# Mutations in a minibinder against an SsgA family regulator

The target was the SsgA family sporulation/cell division regulator from Bailinhaonella thermotolerans.

Target sequence: MPLLTAMPAWPVDDSGEDATLVMAWDVAQPAEVRLVLVNARGLARDWSVARHVLADVLDPDVAGPAGLDLVRAAISLIDDREWLRLELRRQDEREPVTVLVTADRVRLWLHETYDLLSQDAEQQAVGRAAERAMHALLSGGECA

Starting binder sequence: MEELFEKLYEEAKKENPDAPEGLRFIEEDDHLMLYFEKDGEYVLYVLPIDGDDNKIFKVSLKIN

The two are predicted to dock like this:
Amino acid sequence: MPLLTAMPAWPVDDSGEDATLVMAWDVAQPAEVRLVLVNARGLARDWSVARHVLADVLDPDVAGPAGLDLVRAAISLIDDREWLRLELRRQDEREPVTVLVTADRVRLWLHETYDLLSQDAEQQAVGRAAERAMHALLSGGECA
Amino acid sequence: MEELFEKLYEEAKKENPDAPEGLRFIEEDDHLMLYFEKDGEYVLYVLPIDGDDNKIFKVSLKIN
Repeated sequence: MPLLTAMPAWPVDDSGEDATLVMAWDVAQPAEVRLVLVNARGLARDWSVARHVLADVLDPDVAGPAGLDLVRAAISLIDDREWLRLELRRQDEREPVTVLVTADRVRLWLHETYDLLSQDAEQQAVGRAAERAMHALLSGGECA
Repeated sequence: MEELFEKLYEEAKKENPDAPEGLRFIEEDDHLMLYFEKDGEYVLYVLPIDGDDNKIFKVSLKIN
């Protein structure tokens, strides 16, 4: 069962059109947060980002830009308000889509995901998944 | 607000007449959402309520 939220997203390019960011997290894949950006015309694109990367960016004691090539995140302070700046890139596109969302909305939602499954429990689940994948690879490779 | 919930439900049922009775609704300050699981995906309908147009967006997310 997913934990879901939707929030306004403001593209930083010159489009001026508001978008919607949907965030999804599932205990079955606890290390990943799904990001879906829906533009004003209803076109949706999705990305994944590590839950811990978002947590680190949003943690005032850690705070700093983080992320992989496809999803980069940083806090921006605009008019004395904290925004989460997301650079969302597709492999088939040269330029990312960059949007701002309210940092506190993301902090509260992410906190709810950690209330459901702690970081320690996430690390254990990742370890079990890696062991299952290794077992399947060794079994499937030998049977193929 | 009840009218918007009905609009969201009718759109979901129109496209998915076999959708489960226990559709889940989420109300936030600026969005209404409805979702259910179908064919290994979460099917999500999103209605922004602060906009002028009340457009409904469909989002599908693979569960894995």

All structures and effects described here were computed, and none was confirmed by experiment.

## Design 1: E to D at position 28

Shortening this acidic residue left computed binding about level with the starting binder, which remained the reference. On the binder's first strand, D28 kept the hydrogen bonds to target T5 and the A6 backbone. It lost the salt bridge to target R105, suggesting that this pairing was dispensable.

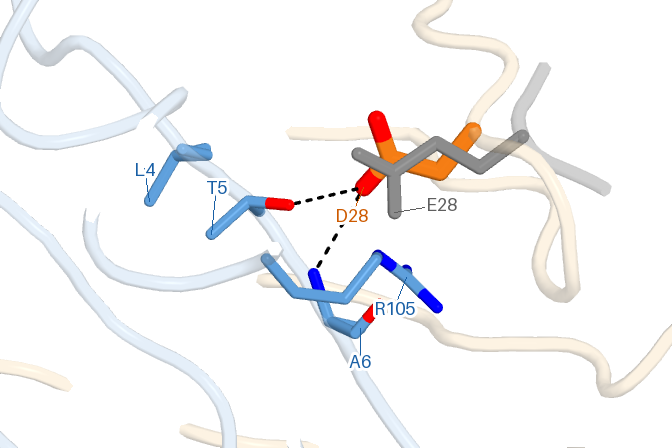
E to D at position 28 near target T5, A6 and R105, with the old side chain gray, the new one orange and target residues blue. The close-ups each come from a single predicted structure, whose polar contacts are dashed; the text goes by what most predictions agree on, which may be fewer bonds.

## Design 2: E to N at position 28

With asparagine here, the binder was predicted to bind more tightly and became the reference. N28 kept only the hydrogen bond to the target's A6 backbone, while binder F57 gained contact with target A40. A neutral amide may suit this site because it costs less to desolvate than a carboxylate.

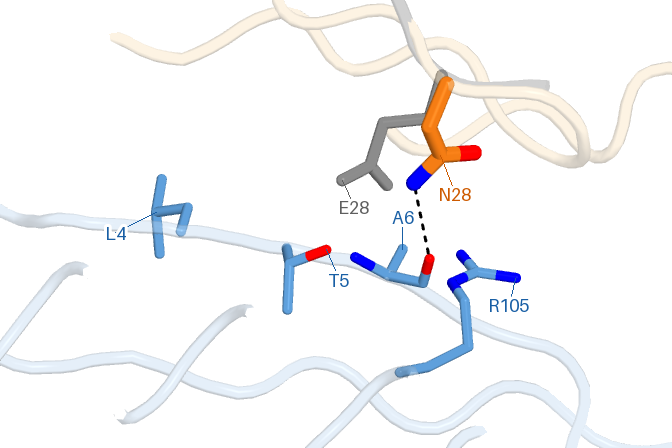
E to N at position 28, beside target T5, A6 and R105.

## Design 3: R to W at position 24, Y to F at position 42

Computed binding fell sharply with this pair. W24 lay against target M1, as arginine had. On the third strand, F42 touched target M1 and P2 but lacked the hydroxyl that had bonded to target D26. That loss may have mattered, although binder Y35, L44 and F57 also lost contacts.

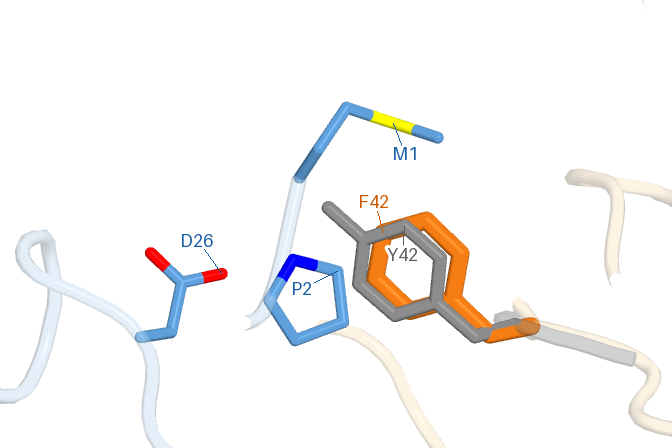
Y to F at position 42, with target M1, P2 and D26.

## Design 4: V to R at position 46

The arginine variant was predicted to bind far more weakly, and its placement on the target was uncertain. On the third strand, V46 had grazed target A6, T20 and V22. A long, charged side chain probably fitted poorly against this largely nonpolar patch.

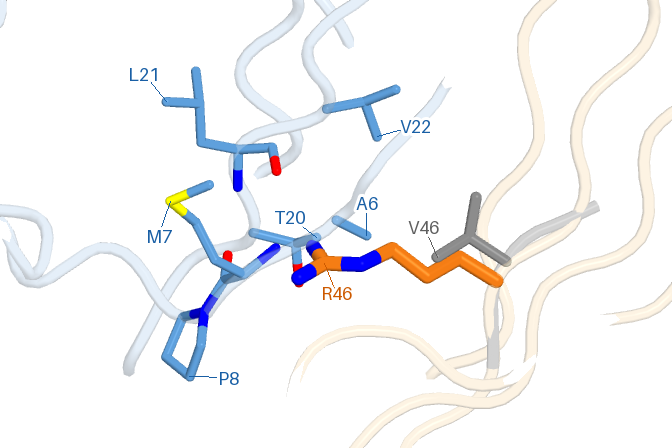
V to R at position 46, overlaid on the reference pose near target A6, T20 and V22.

## Design 5: R to Q at position 24, P to A at position 48

These mutations made little difference to computed binding and were not retained. Q24 touched target M1 more lightly than arginine had, and A48, like proline, only brushed target T20. Neither original side chain appeared essential.

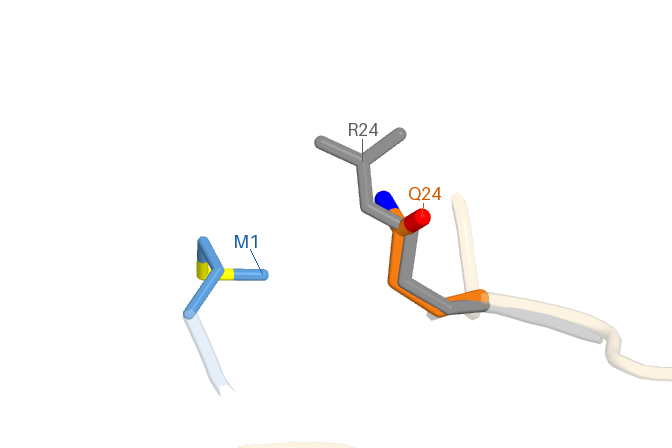
R to Q at position 24, next to target M1.

## Design 6: I to V at position 26, F to H at position 57

Together, these mutations raised computed binding greatly and gave a new reference. V26 only skimmed target L4 and T5, whereas isoleucine had rested against L4. On the fourth strand, H57 kept contact with target V38 and G42 but not A40, and binder V59 gained contact with V38. Smaller side chains may have let the surfaces settle together, but neither mutation was tested alone.

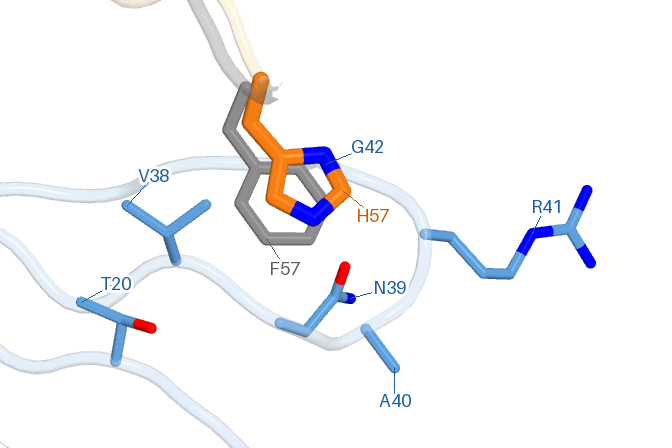
F to H at position 57, near target V38, A40 and G42.

## Design 7: N to F at position 28, N to K at position 64

This design was predicted to bind much more weakly, with no reliable bound arrangement. N28 had hydrogen-bonded to the target's A6 backbone, which a phenyl ring cannot do. The terminal N64 had reached target Q29 through a backbone hydrogen bond that lysine could in principle keep, making position 28 the likelier cause.

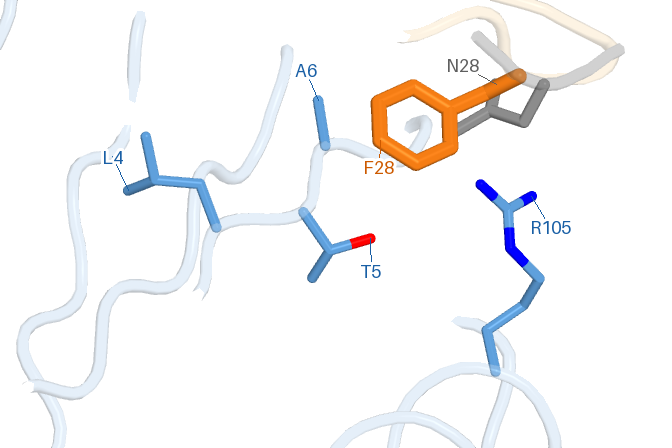
N to F at position 28, with target T5, A6 and R105.

## Design 8: P to K at position 48

Lysine here drove computed binding far down. Proline had made only a glancing contact with target T20, whereas K48 formed a salt bridge with target D18. Elsewhere, binder Y42 lost its hydrogen bond to target D26, so the new charge pair may have come at the cost of a shifted interface.

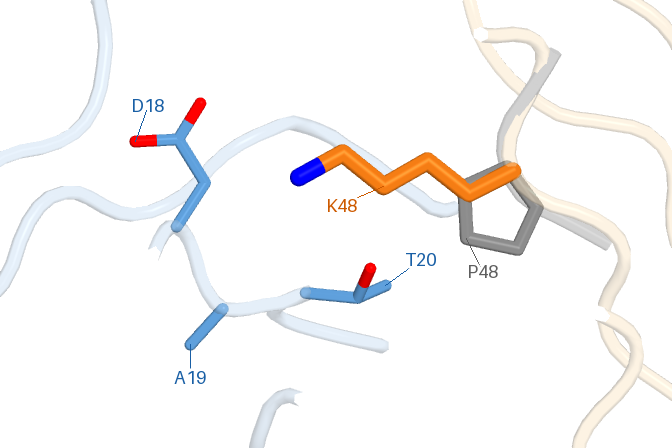
P to K at position 48, beside target D18 and T20.

## Design 9: M to L at position 33, P to K at position 48

Computed binding went down with this combination, though less than with K48 alone. On the second strand, L33 retained methionine's contacts with target L4, T5 and A6 but missed V22. K48 merely brushed target D18 and T20. Leucine apparently softened the lysine's penalty, for reasons these contacts left unclear.

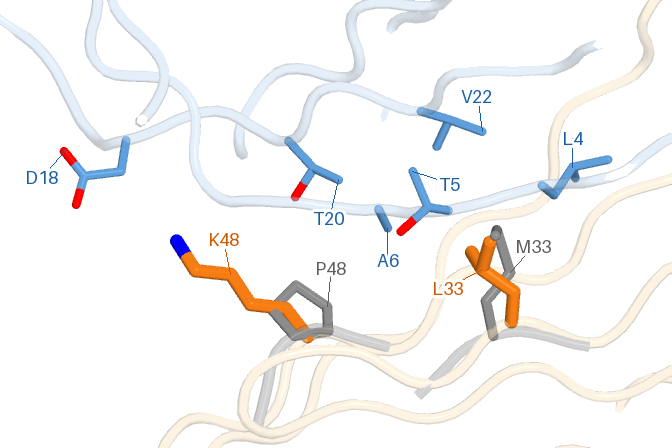
M to L at position 33 and P to K at position 48, with target L4, A6, D18, T20 and V22.

## Design 10: F to I at position 5, V to I at position 46

The binder carrying both isoleucines was predicted to bind more tightly and became the reference. Position 5, in the binder's helix, had no persistent target contact before or after. I46 added a light contact with target V38 to those with T20 and V22. It may have filled the nonpolar patch better, although an indirect contribution from I5 remained possible.

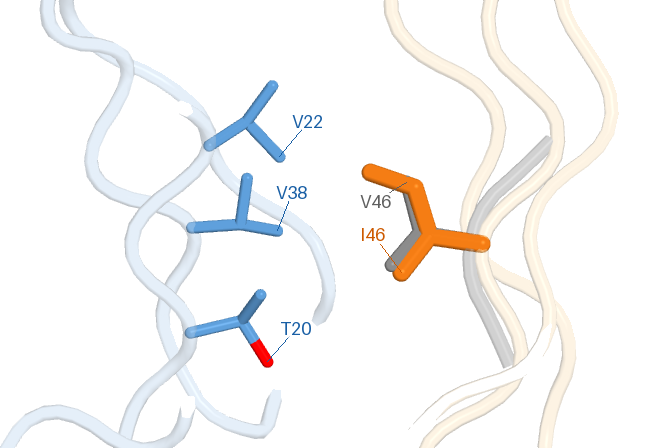
V to I at position 46, near target T20, V22 and V38.

## Design 11: Y to F at position 42, I to V at position 63

A weaker interaction was predicted for this pair. F42 again lacked the hydrogen bond to target D26, and V63, in the binder's tail, lost a faint contact with target Q29. Binder Y35 also lost its bond to the target's L4 backbone. The decline in both F42 designs suggested a role for the hydroxyl without isolating it.

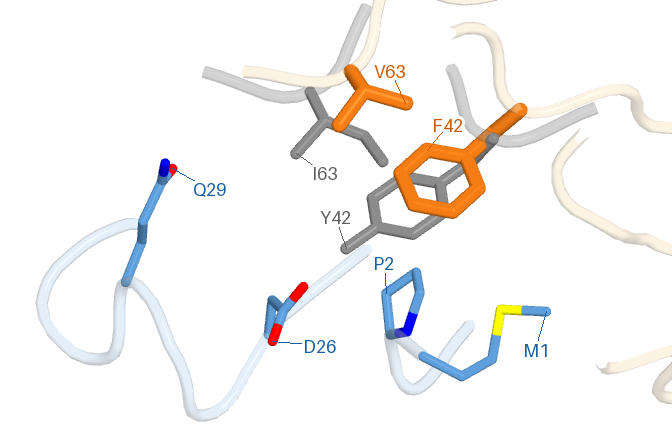
Y to F at position 42 and I to V at position 63, with target P2, D26 and Q29.

## Design 12: Y to Q at position 42, L to K at position 61

Computed binding dropped steeply, and the modelled complex was unreliable. Glutamine removed the ring that had covered target P2. Lysine placed a charge where L61, on the fourth strand, had nestled against target R34, V36 and D46. Either change could have disrupted the packing.

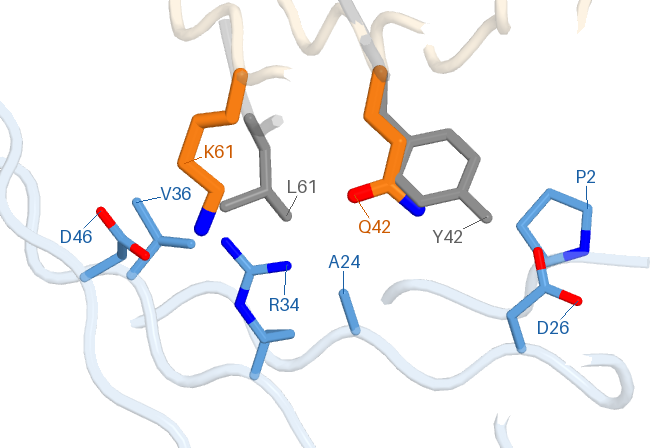
Y to Q at position 42 and L to K at position 61, overlaid on the reference pose near target P2, D26, R34, V36 and D46.

## Design 13: K to R at position 62

Exchanging these basic residues left computed binding essentially unchanged, and the reference stood. Both hydrogen-bonded to target R34 through the backbone, which probably explains why the side chain mattered little.

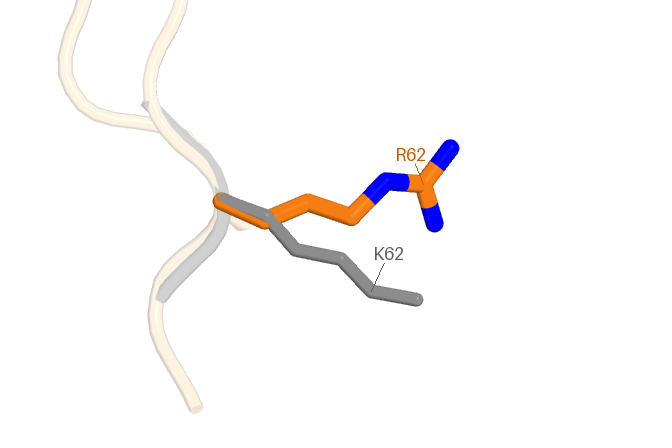
K to R at position 62, with no target residue close enough to be drawn.

## Design 14: D to S at position 30, H to K at position 31

This variant was predicted to bind far more weakly and could not be placed dependably. D30, in a binder loop, had touched target P8 and formed a salt bridge with R105. H31 had lain against target A6, M7, P8 and T20, hydrogen-bonding to the last. Losing the acid, the ring or both probably loosened this end of the interface.

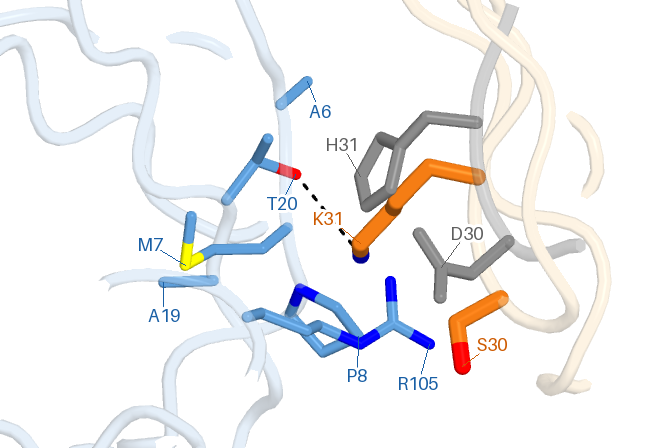
D to S at position 30 and H to K at position 31, near target A6, P8, T20 and R105.

## Design 15: M to W at position 33, L to E at position 61

These mutations greatly lowered computed binding and left the docking uncertain. Tryptophan may have been too bulky where M33 had fitted against target L4, T5, A6 and V22. Glutamate put a negative charge where leucine had contacted target V36 and the acidic D46. Their effects could not be separated.

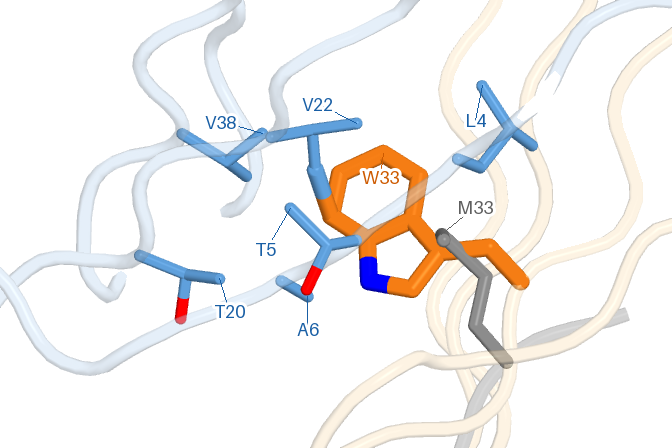
M to W at position 33, with target L4, T5, A6 and V22.

## Design 16: Y to I at position 35, P to S at position 48

Computed binding went down markedly with this pair. On the second strand, I35 still touched target P2 and L4 but lost tyrosine's hydrogen bonds to their backbone. S48 grazed target T20 as proline had, and binder Y42 lost its bond to target D26. The missing hydrogen bonds were a plausible cause, though serine may have contributed.

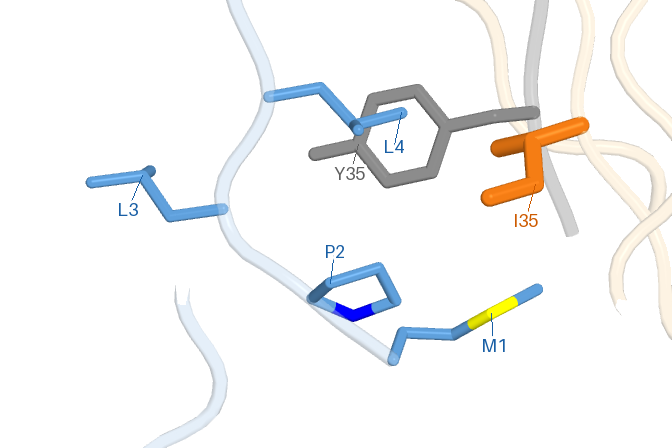
Y to I at position 35, beside target M1, P2 and L4.

## The final binder and the target's preferences

Design 10 was the best overall, with a confidently modelled interface, and was predicted to bind far more tightly than the starting binder. It carried F to I at position 5, I to V at 26, E to N at 28, V to I at 46 and F to H at 57.

Final binder sequence: MEELIEKLYEEAKKENPDAPEGLRFVENDDHLMLYFEKDGEYVLYILPIDGDDNKIHKVSLKIN

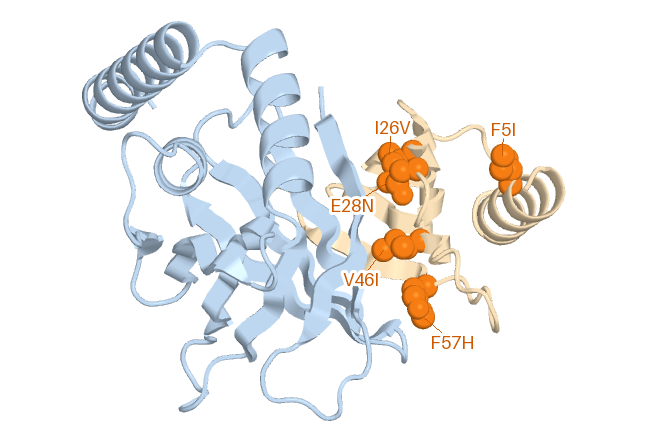
The final complex, with the target pale blue, the binder pale orange and the mutated side chains as orange spheres.

The predictions favored a binder sheet with moderately sized nonpolar side chains at positions 33, 44, 46, 59 and 61, facing target L4, V22, V36 and V38. They also favored well-placed polar groups: binder N28 at the target's A6 backbone, Y35 at its P2 and L4 backbone, Y42 at its D26, and D30 and H31 at its R105 and T20. Binder V26 and H57 were favored as a pair, while position 62 accepted either basic residue.

The predictions argued against arginine at binder position 46 and lysine at 48. Less directly, since these mutations came in pairs, they disfavored large aromatics at 28 and 33, charges at 61 and the loss of either interface tyrosine.